Client: The target is a SnoaL-like domain-containing protein from Betaproteobacteria.

Target sequence: MNLMVTIPQHGKAGELHDMRTFLADVDQFFVIEAWRVQVEECLGEGALSIEKRSGADATMSDREFRAAYEGIYQTIDGSFVGMQGGVQKCSLLAVDSTCWEISGSVEFERHMVSRYGSWPTTR

Starting nanobody: QVQLQESGGGLVQAGGSLRLSCAASGNGSRIYGMGWYRQAPGKEREFVAAILDNGSTHYADSVKGRFTISRDNAKNTVYLQMNSLKPEDTAVYYCASSSRGYWGQGTQVTVSS

Predicted starting complex, target first:
Amino acid sequence: MNLMVTIPQHGKAGELHDMRTFLADVDQFFVIEAWRVQVEECLGEGALSIEKRSGADATMSDREFRAAYEGIYQTIDGSFVGMQGGVQKCSLLAVDSTCWEISGSVEFERHMVSRYGSWPTTR
Amino acid sequence: QVQLQESGGGLVQAGGSLRLSCAASGNGSRIYGMGWYRQAPGKEREFVAAILDNGSTHYADSVKGRFTISRDNAKNTVYLQMNSLKPEDTAVYYCASSSRGYWGQGTQVTVSS
Repeated sequence: MNLMVTIPQHGKAGELHDMRTFLADVDQFFVIEAWRVQVEECLGEGALSIEKRSGADATMSDREFRAAYEGIYQTIDGSFVGMQGGVQKCSLLAVDSTCWEISGSVEFERHMVSRYGSWPTTR
Repeated sequence: QVQLQESGGGLVQAGGSLRLSCAASGNGSRIYGMGWYRQAPGKEREFVAAILDNGSTHYADSVKGRFTISRDNAKNTVYLQMNSLKPEDTAVYYCASSSRGYWGQGTQVTVSS
């Protein structure tokens, strides 16, 4: 049974957590060579290009992805699958600008919850 | 769905100022980040500025220090204060909410001489 964790997009101090934030976390656990990217809505300098590119063939190298996403400030809805050797290593899904659904290794998932908290927060 | 209406464009001399407004209406129960883009004749639409739902702001290099984006959540309105305008700022300005690619008709800004 694969564990998926859900974390908030917004931190307690109002921080906005997006792929720009998470790439350092991904680097601690995986060597990603390519990303499959499907972005329906985002905001930023390259937003129109990224949304257009997310059609039929959304795969880009890790270097291309990092360069493109440096100018993206907020992902509203989008899916990011990290690949190494053609194998999926992690998946990050932005949901309606509220939370991220994240999967990968158990260690990665625990790290993400520990660092960013769970969504929804426990009452 | 969110509907967006841009206003505040016009003709202004170089060095002048304008304030653009983007009023959001319709399905306004959730406001995401909002941004401004512009398109000059014969060019592709380009990013100008964004204000995120947490209030942080981002600007294209060509407008940093001259343009300021702000938001009034009570009015569901985003503003673009444009100072020290240059002829190269001439374009149709569009606002975009983060919802589903809706674009208004835009508002024309023309900076003369």

Consultant: All structures and binding effects discussed here are predicted, not measured.

Client: Suppose the nanobody carries D53L. Does it become a poorer binder?

Consultant: Yes, it is predicted to be poorer. Binder Asp53, in CDR2, rests against target His10 and hydrogen bonds to both His10 and Gln74. A leucine side chain cannot make those bonds, which may explain the decline, but the variant cannot be placed reliably on the target, so its contacts are unknown. Asp53 stays.

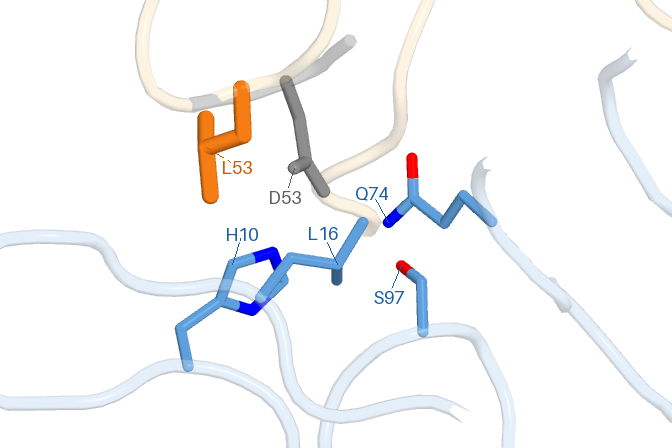
D53L is shown near target His10, Leu16 and Gln74, with the old side chain gray, the new one orange and target residues blue. Each close-up shows one of several predicted models, with close polar atoms joined by dashes; a bond that most other predictions lack is treated as absent in the text.

Client: Compared with the parent sequence, meaning the best design so far, does D53Q improve binding?

Consultant: No, predicted binding declines. Glutamine can form hydrogen bonds, but it is longer than aspartate and uncharged. Polarity alone seems insufficient beside target His10 and Gln74, although this model is also too uncertain to show why. The starting design remains the parent.

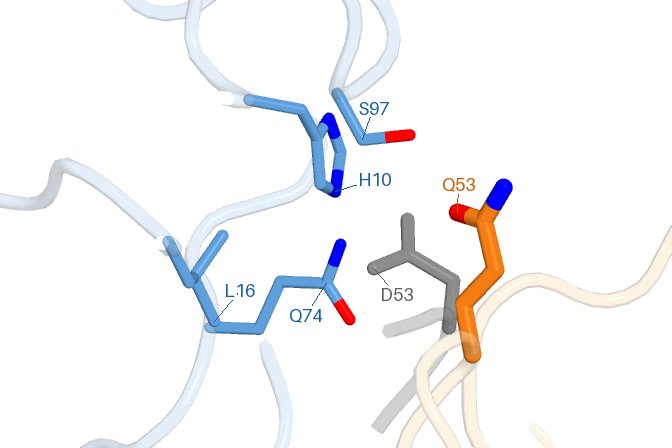
D53Q is shown with target His10, Leu16, Gln74 and Ser97.

Client: Does the Y32K variant show enhanced affinity over the parent sequence?

Consultant: Yes, predicted affinity is greatly enhanced. Binder Tyr32, in CDR1, lies against target Ile76, whereas lysine forms a salt bridge with target Asp96. Binder Arg30 also settles against Asp96, and binder Ser99 gains a hydrogen bond to the backbone of target Val39, while binder Ala50 loses touch with target Leu43. Pairing a positive charge with the target's carboxylate is the likely main benefit. Y32K is carried forward.

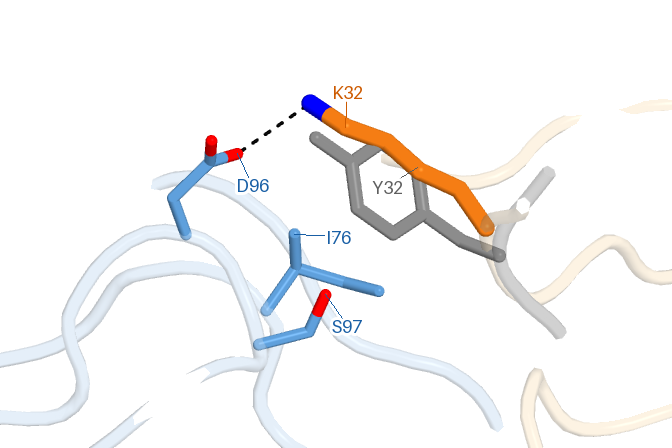
Y32K is shown with target Ile76, Asp96 and Ser97.

Client: Following R30E, how does the binder compare with the parent sequence?

Consultant: It is predicted to bind worse. In the parent, Arg30 of CDR1 presses against target Asp96, forms a salt bridge with it, and hydrogen bonds to its backbone and to target Ser97. Glutamate finds no lasting contact, plausibly because Asp96 repels it. The bond from binder Ser99 to target Val39 also goes, as does the packing of binder Arg100 against target Glu40. Arg30 is retained.

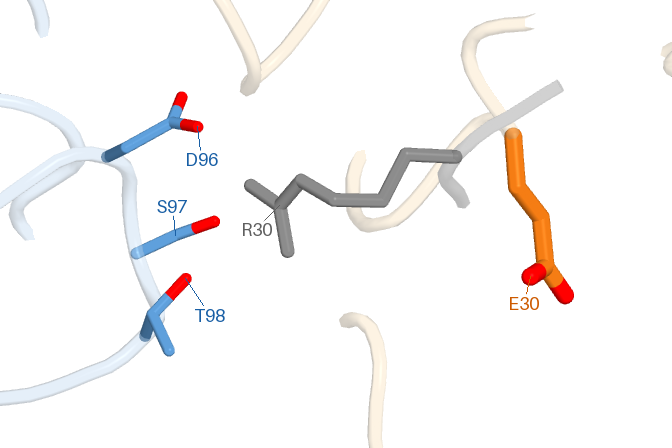
R30E is shown with target Asp96, Ser97 and Thr98.

Client: Predict the consequence of S99A for target engagement.

Consultant: Stronger engagement is expected. Binder Ser99, in CDR3, hydrogen bonds to the backbone of target Val39. Alanine instead nestles against Val39, and its main chain hydrogen bonds to that of target Glu40. A small nonpolar side chain probably suits this spot and lets the backbones pair.

Elsewhere, binder Leu52 and Asn54 gain contact with target Leu16, and the backbone of binder Asp53 bonds to target Gln74, though binder Arg30 gives up its packing against target Asp96 and its bond to target Ser97. S99A joins Y32K in the parent sequence.

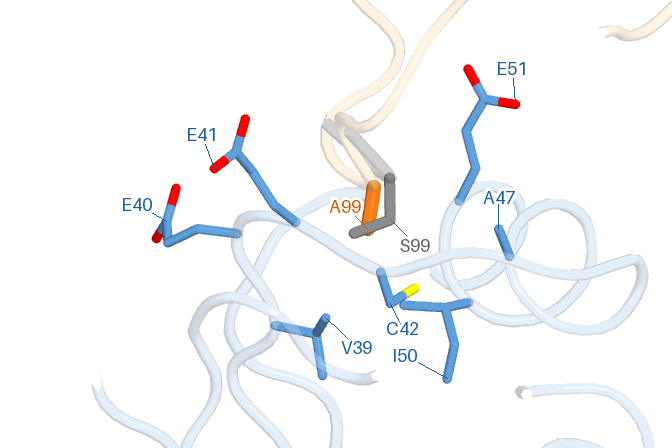
S99A is shown with target residues including Val39, Glu40 and Ile50.

Client: What is the expected affinity change for the G35L variant?

Consultant: A large decrease is predicted. Binder Gly35, in CDR1, only grazes target Leu43, and leucine makes fuller contact there. However, the salt bridge from binder Glu44 to target Lys52 disappears, along with binder Arg45's contact with target Leu48 and binder Asp53's backbone bond to target Gln74. The added bulk may keep the surrounding surfaces from seating properly, outweighing the local hydrophobic gain. Gly35 stays.

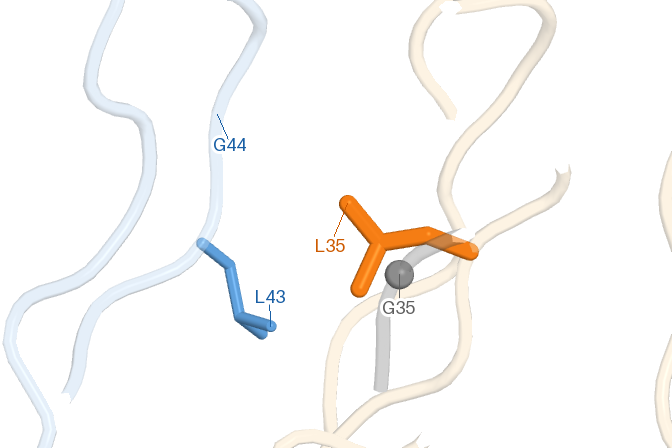
G35L is shown with target Leu43 and Gly44.

Client: Suppose the nanobody carries S97R. Does it become a poorer binder?

Consultant: No, it is predicted to be a better one. The binder's Ser97, in CDR3, hydrogen bonds to target Glu41 and pairs backbone to backbone with target Cys42. Arginine keeps that pairing, forms a salt bridge with Glu41, and lies against both Glu41 and target Ile76. Its long stem and charged tip appear well matched to these neighboring hydrophobic and acidic residues, despite a lost backbone bond from binder Gly101 to target Glu51. S97R is carried forward with Y32K and S99A.

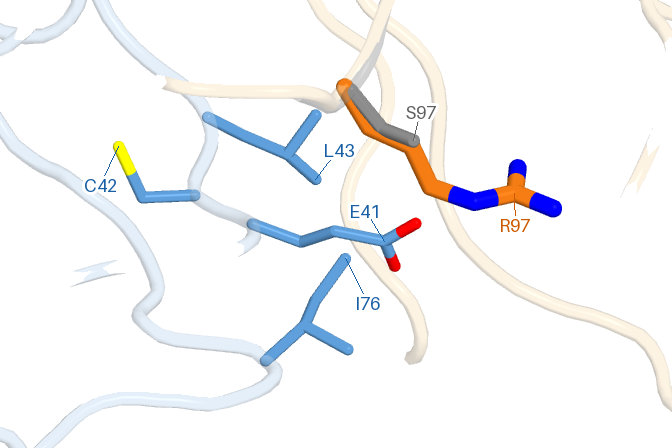
S97R is shown with target Glu41, Cys42, Leu43 and Ile76.

Client: Compared with that parent sequence, does A99R improve binding?

Consultant: No, predicted binding declines sharply. Arginine reaches target Glu41 and forms a salt bridge, but sacrifices alanine's packing against target Val39 and Ile50 and its backbone pairing with target Glu40. Binder Arg30 loses its bond to target Asp96, and binder Arg100 no longer rests against Glu40. New hydrogen bonds from binder Arg100 to target Ser54 and binder Gly101 to target Glu51 apparently cannot compensate. A compact fit seems to matter more here than another charge pair, so Ala99 remains.

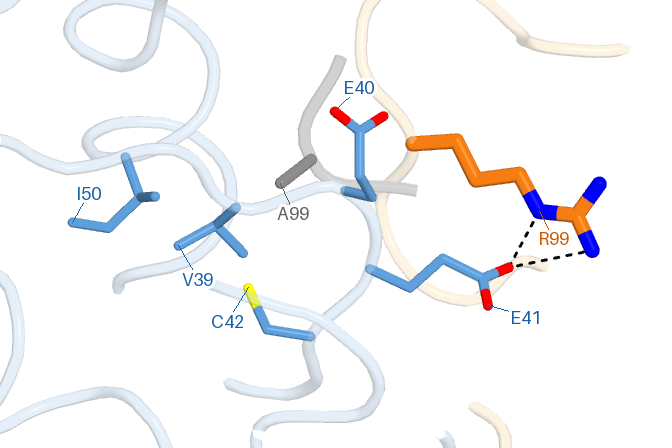
A99R is shown with target Val39, Glu40, Glu41 and Ile50.

Client: Does the D53N variant show enhanced affinity over the parent sequence?

Consultant: No, computed affinity is comparable. Binder Asp53 now sits against target Gln74, bonds to it through both backbone and side chain, and also bonds to target Ser97. Asparagine preserves all of this except the side-chain bond to Gln74, while binder Leu52 and Asn54 lose contact with target Leu16. This suggests that a short polar side chain matters more than the negative charge. The parent keeps Asp53.

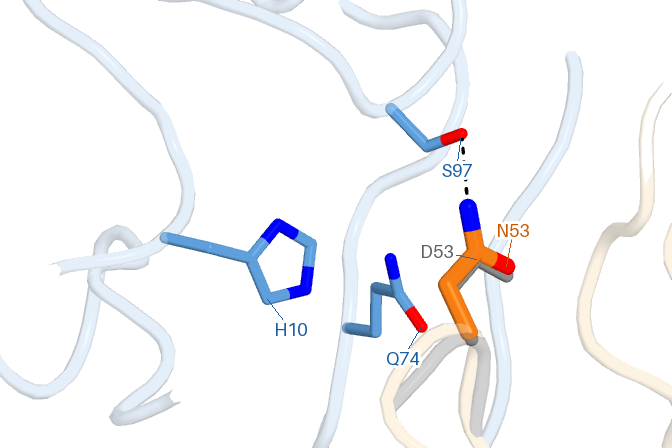
D53N is shown with target His10, Gln74 and Ser97.

Client: Following G28N, how does the binder compare with the parent sequence?

Consultant: It is predicted to bind comparably. Neither glycine nor asparagine at this CDR1 position touches the target consistently, which probably explains the indifference. The replacement is not kept.

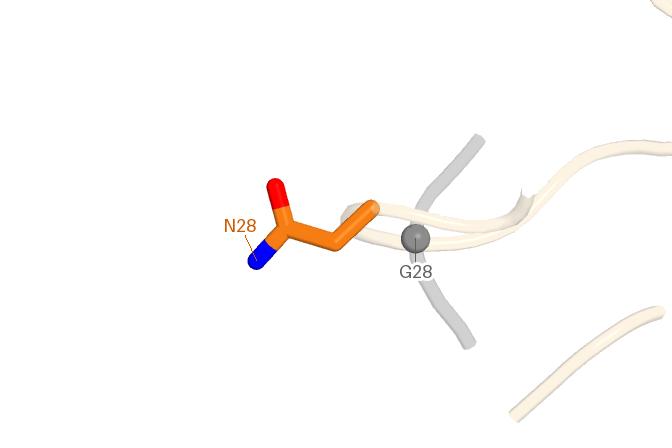
G28N is shown with no target residue near enough to be drawn.

Client: Predict the consequence of D53L for target engagement, this time in the current parent.

Consultant: Weaker engagement is expected. Leucine leans on target His10 and retains the backbone bond to target Gln74, but loses aspartate's side-chain bonds to target Gln74 and Ser97. Binder Lys32 and Leu52 pick up contacts with Gln74, while binder Arg30 loses its bond to target Asp96, and binder Leu52 and Asn54 come away from target Leu16. Since asparagine is tolerated and glutamine fares poorly in the starting design, this position probably needs hydrogen bonding at a short reach. Asp53 stays.

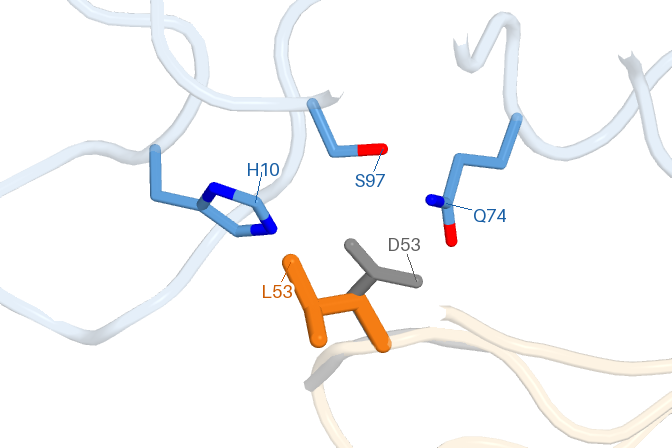
D53L is shown with target His10, Gln74 and Ser97.

Client: What is the expected affinity change for the R100L variant?

Consultant: The prediction is a large decrease. Binder Arg100, in CDR3, lies along target Glu40 and forms a salt bridge with it. Leucine instead contacts target Leu48, Glu51 and Lys52, with a backbone bond to Glu51. Some packing is gained elsewhere, but binder Tyr37 loses its hold on target Gly44 and Leu48, and binder Arg30 its bond to target Asp96. The new packing seems a poor substitute for the charge pair and these other contacts. Arg100 is retained.

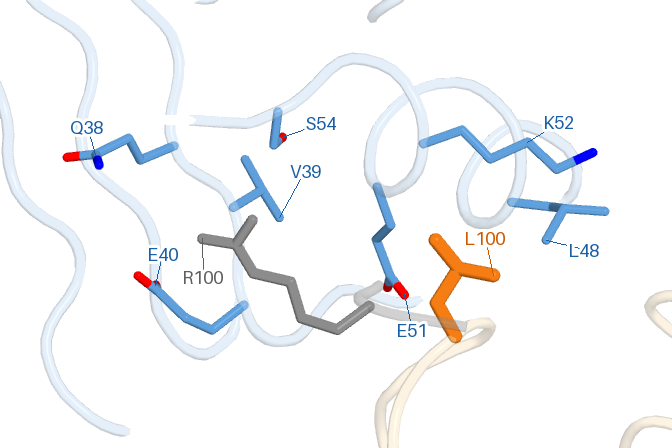
R100L is shown with target residues including Glu40, Leu48, Glu51 and Lys52.

Client: Suppose H58I is present. Does the nanobody become a poorer binder?

Consultant: No, it is modelled as about as good as before. Binder His58, in CDR2, rests against target Tyr73, and isoleucine does the same. That ring apparently accepts either an aromatic or an aliphatic partner. With no clear gain, His58 stays.

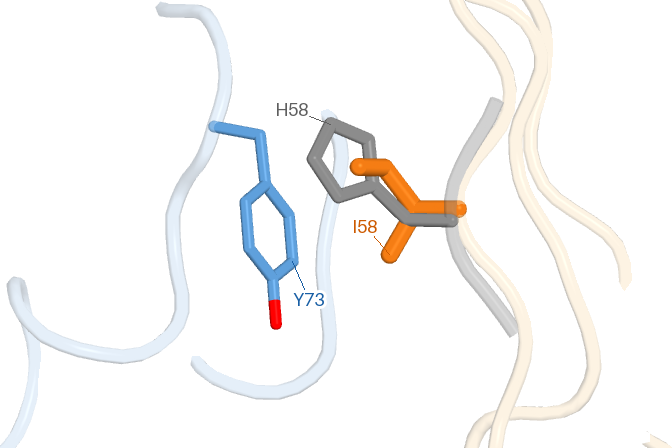
H58I is shown with target Tyr73.

Client: Compared with the parent sequence, does R97A improve binding?

Consultant: No, computed binding falls steeply. Alanine keeps the backbone pairing with target Cys42, but loses the salt bridge to target Glu41 and the packing against Glu41 and Ile76. Binder Asp53 also trades some contact with target Gln74 for target His10, and binder Arg30 loses its bond to target Asp96. Because the backbone pairing survives, arginine's advantage most likely comes from its side chain. Arg97 remains.

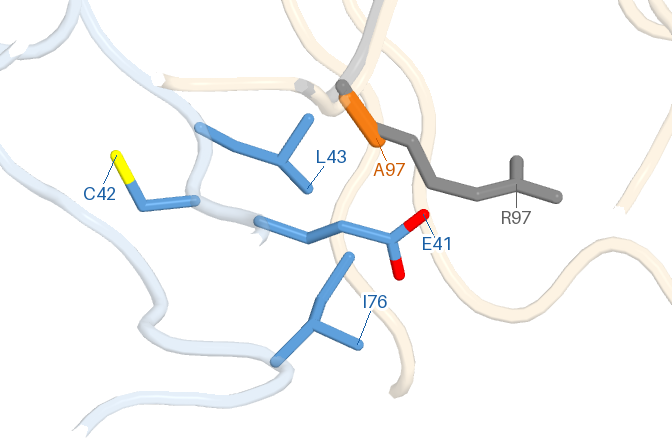
R97A is shown with target Glu41, Cys42, Leu43 and Ile76.

Client: Does the S98D variant show enhanced affinity over the parent sequence?

Consultant: No, predicted affinity is similar. Serine and aspartate at this CDR3 position both merely brush target Glu40 and Glu41, which may be why an acid is tolerated. Binder Arg100 loses its salt bridge to Glu40 and binder Trp103 its contacts with target Glu51, while binder Arg45 gains a salt bridge to Glu51. These shifts may offset each other, and they suggest that the predicted cost of R100L involves more than its lost salt bridge. Ser98 stays.

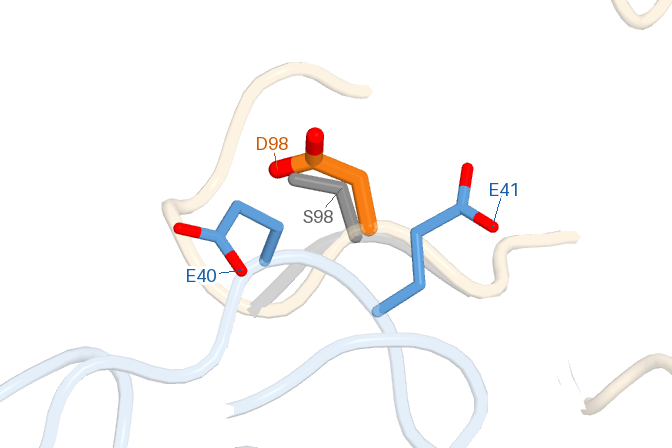
S98D is shown with target Glu40 and Glu41.

Client: Following R97Y, how does the binder compare with the parent sequence?

Consultant: It is predicted to bind far worse. Tyrosine only skims target Leu43 and Ile76, and loses both the salt bridge to target Glu41 and the backbone pairing with target Cys42. Binder Asp53 and Ser98 gain contacts, but binder Tyr37, Arg45 and Leu52 lose theirs with target Gly44, Leu48 and Leu16, respectively. Size alone seems inadequate, as a rigid, neutral ring lacks arginine's flexibility and charge. Arg97 is kept.

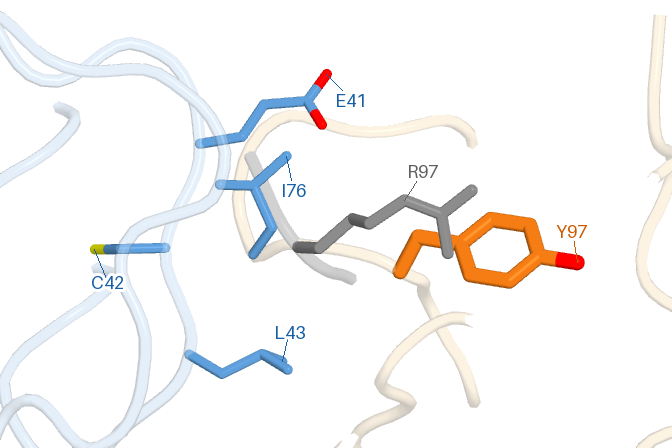
R97Y is shown with target Glu41, Cys42, Leu43 and Ile76.

Client: Which design is best overall?

Consultant: The nanobody carrying Y32K, S97R and S99A. It is predicted to bind far better than the starting design, and its interface is modelled with confidence.

Final sequence: QVQLQESGGGLVQAGGSLRLSCAASGNGSRIKGMGWYRQAPGKEREFVAAILDNGSTHYADSVKGRFTISRDNAKNTVYLQMNSLKPEDTAVYYCARSARGYWGQGTQVTVSS

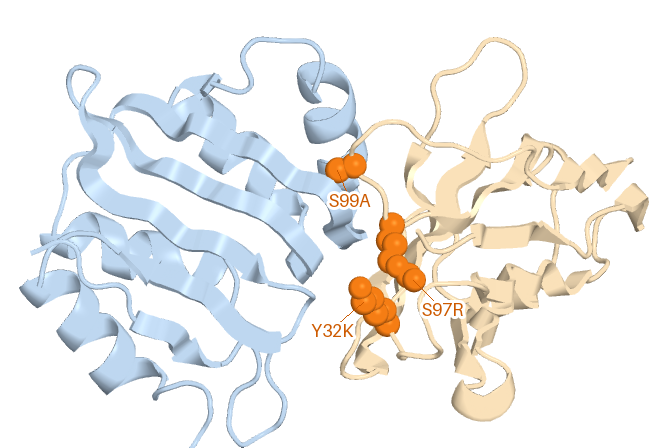
The whole final complex is shown with the target pale blue, the binder pale orange and the Y32K, S97R and S99A side chains as orange spheres.

Client: What does this target want from a binder?

Consultant: The predictions favor long, positive side chains placed where they reach the target's acids: binder Arg30 and Lys32 at target Asp96, binder Arg97 at target Glu41, and binder Arg100 at target Glu40. Lys32 and Arg97 also cover target Ile76. Elsewhere they favor compact residues. Binder Ala99 fits against target Val39 and Ile50 while pairing backbones with target Glu40, binder Gly35 appears to leave room for target Leu43, and aspartate or asparagine at binder position 53 bonds to target Gln74 and Ser97.

Binder Leu52 and Asn54 and framework residues Tyr37, Glu44, Arg45, Phe47 and Trp103 add further modelled contacts, though no variant tests them directly. Binder positions 28, 58 and 98 tolerate the replacements tried without a predicted gain.

In the binder, the predictions argue against an acid at 30, bulk at 35, leucine or glutamine at 53, alanine or tyrosine at 97, and leucine at 100. They also disfavor arginine at 99, where an extra salt bridge comes at the cost of close packing and backbone pairing.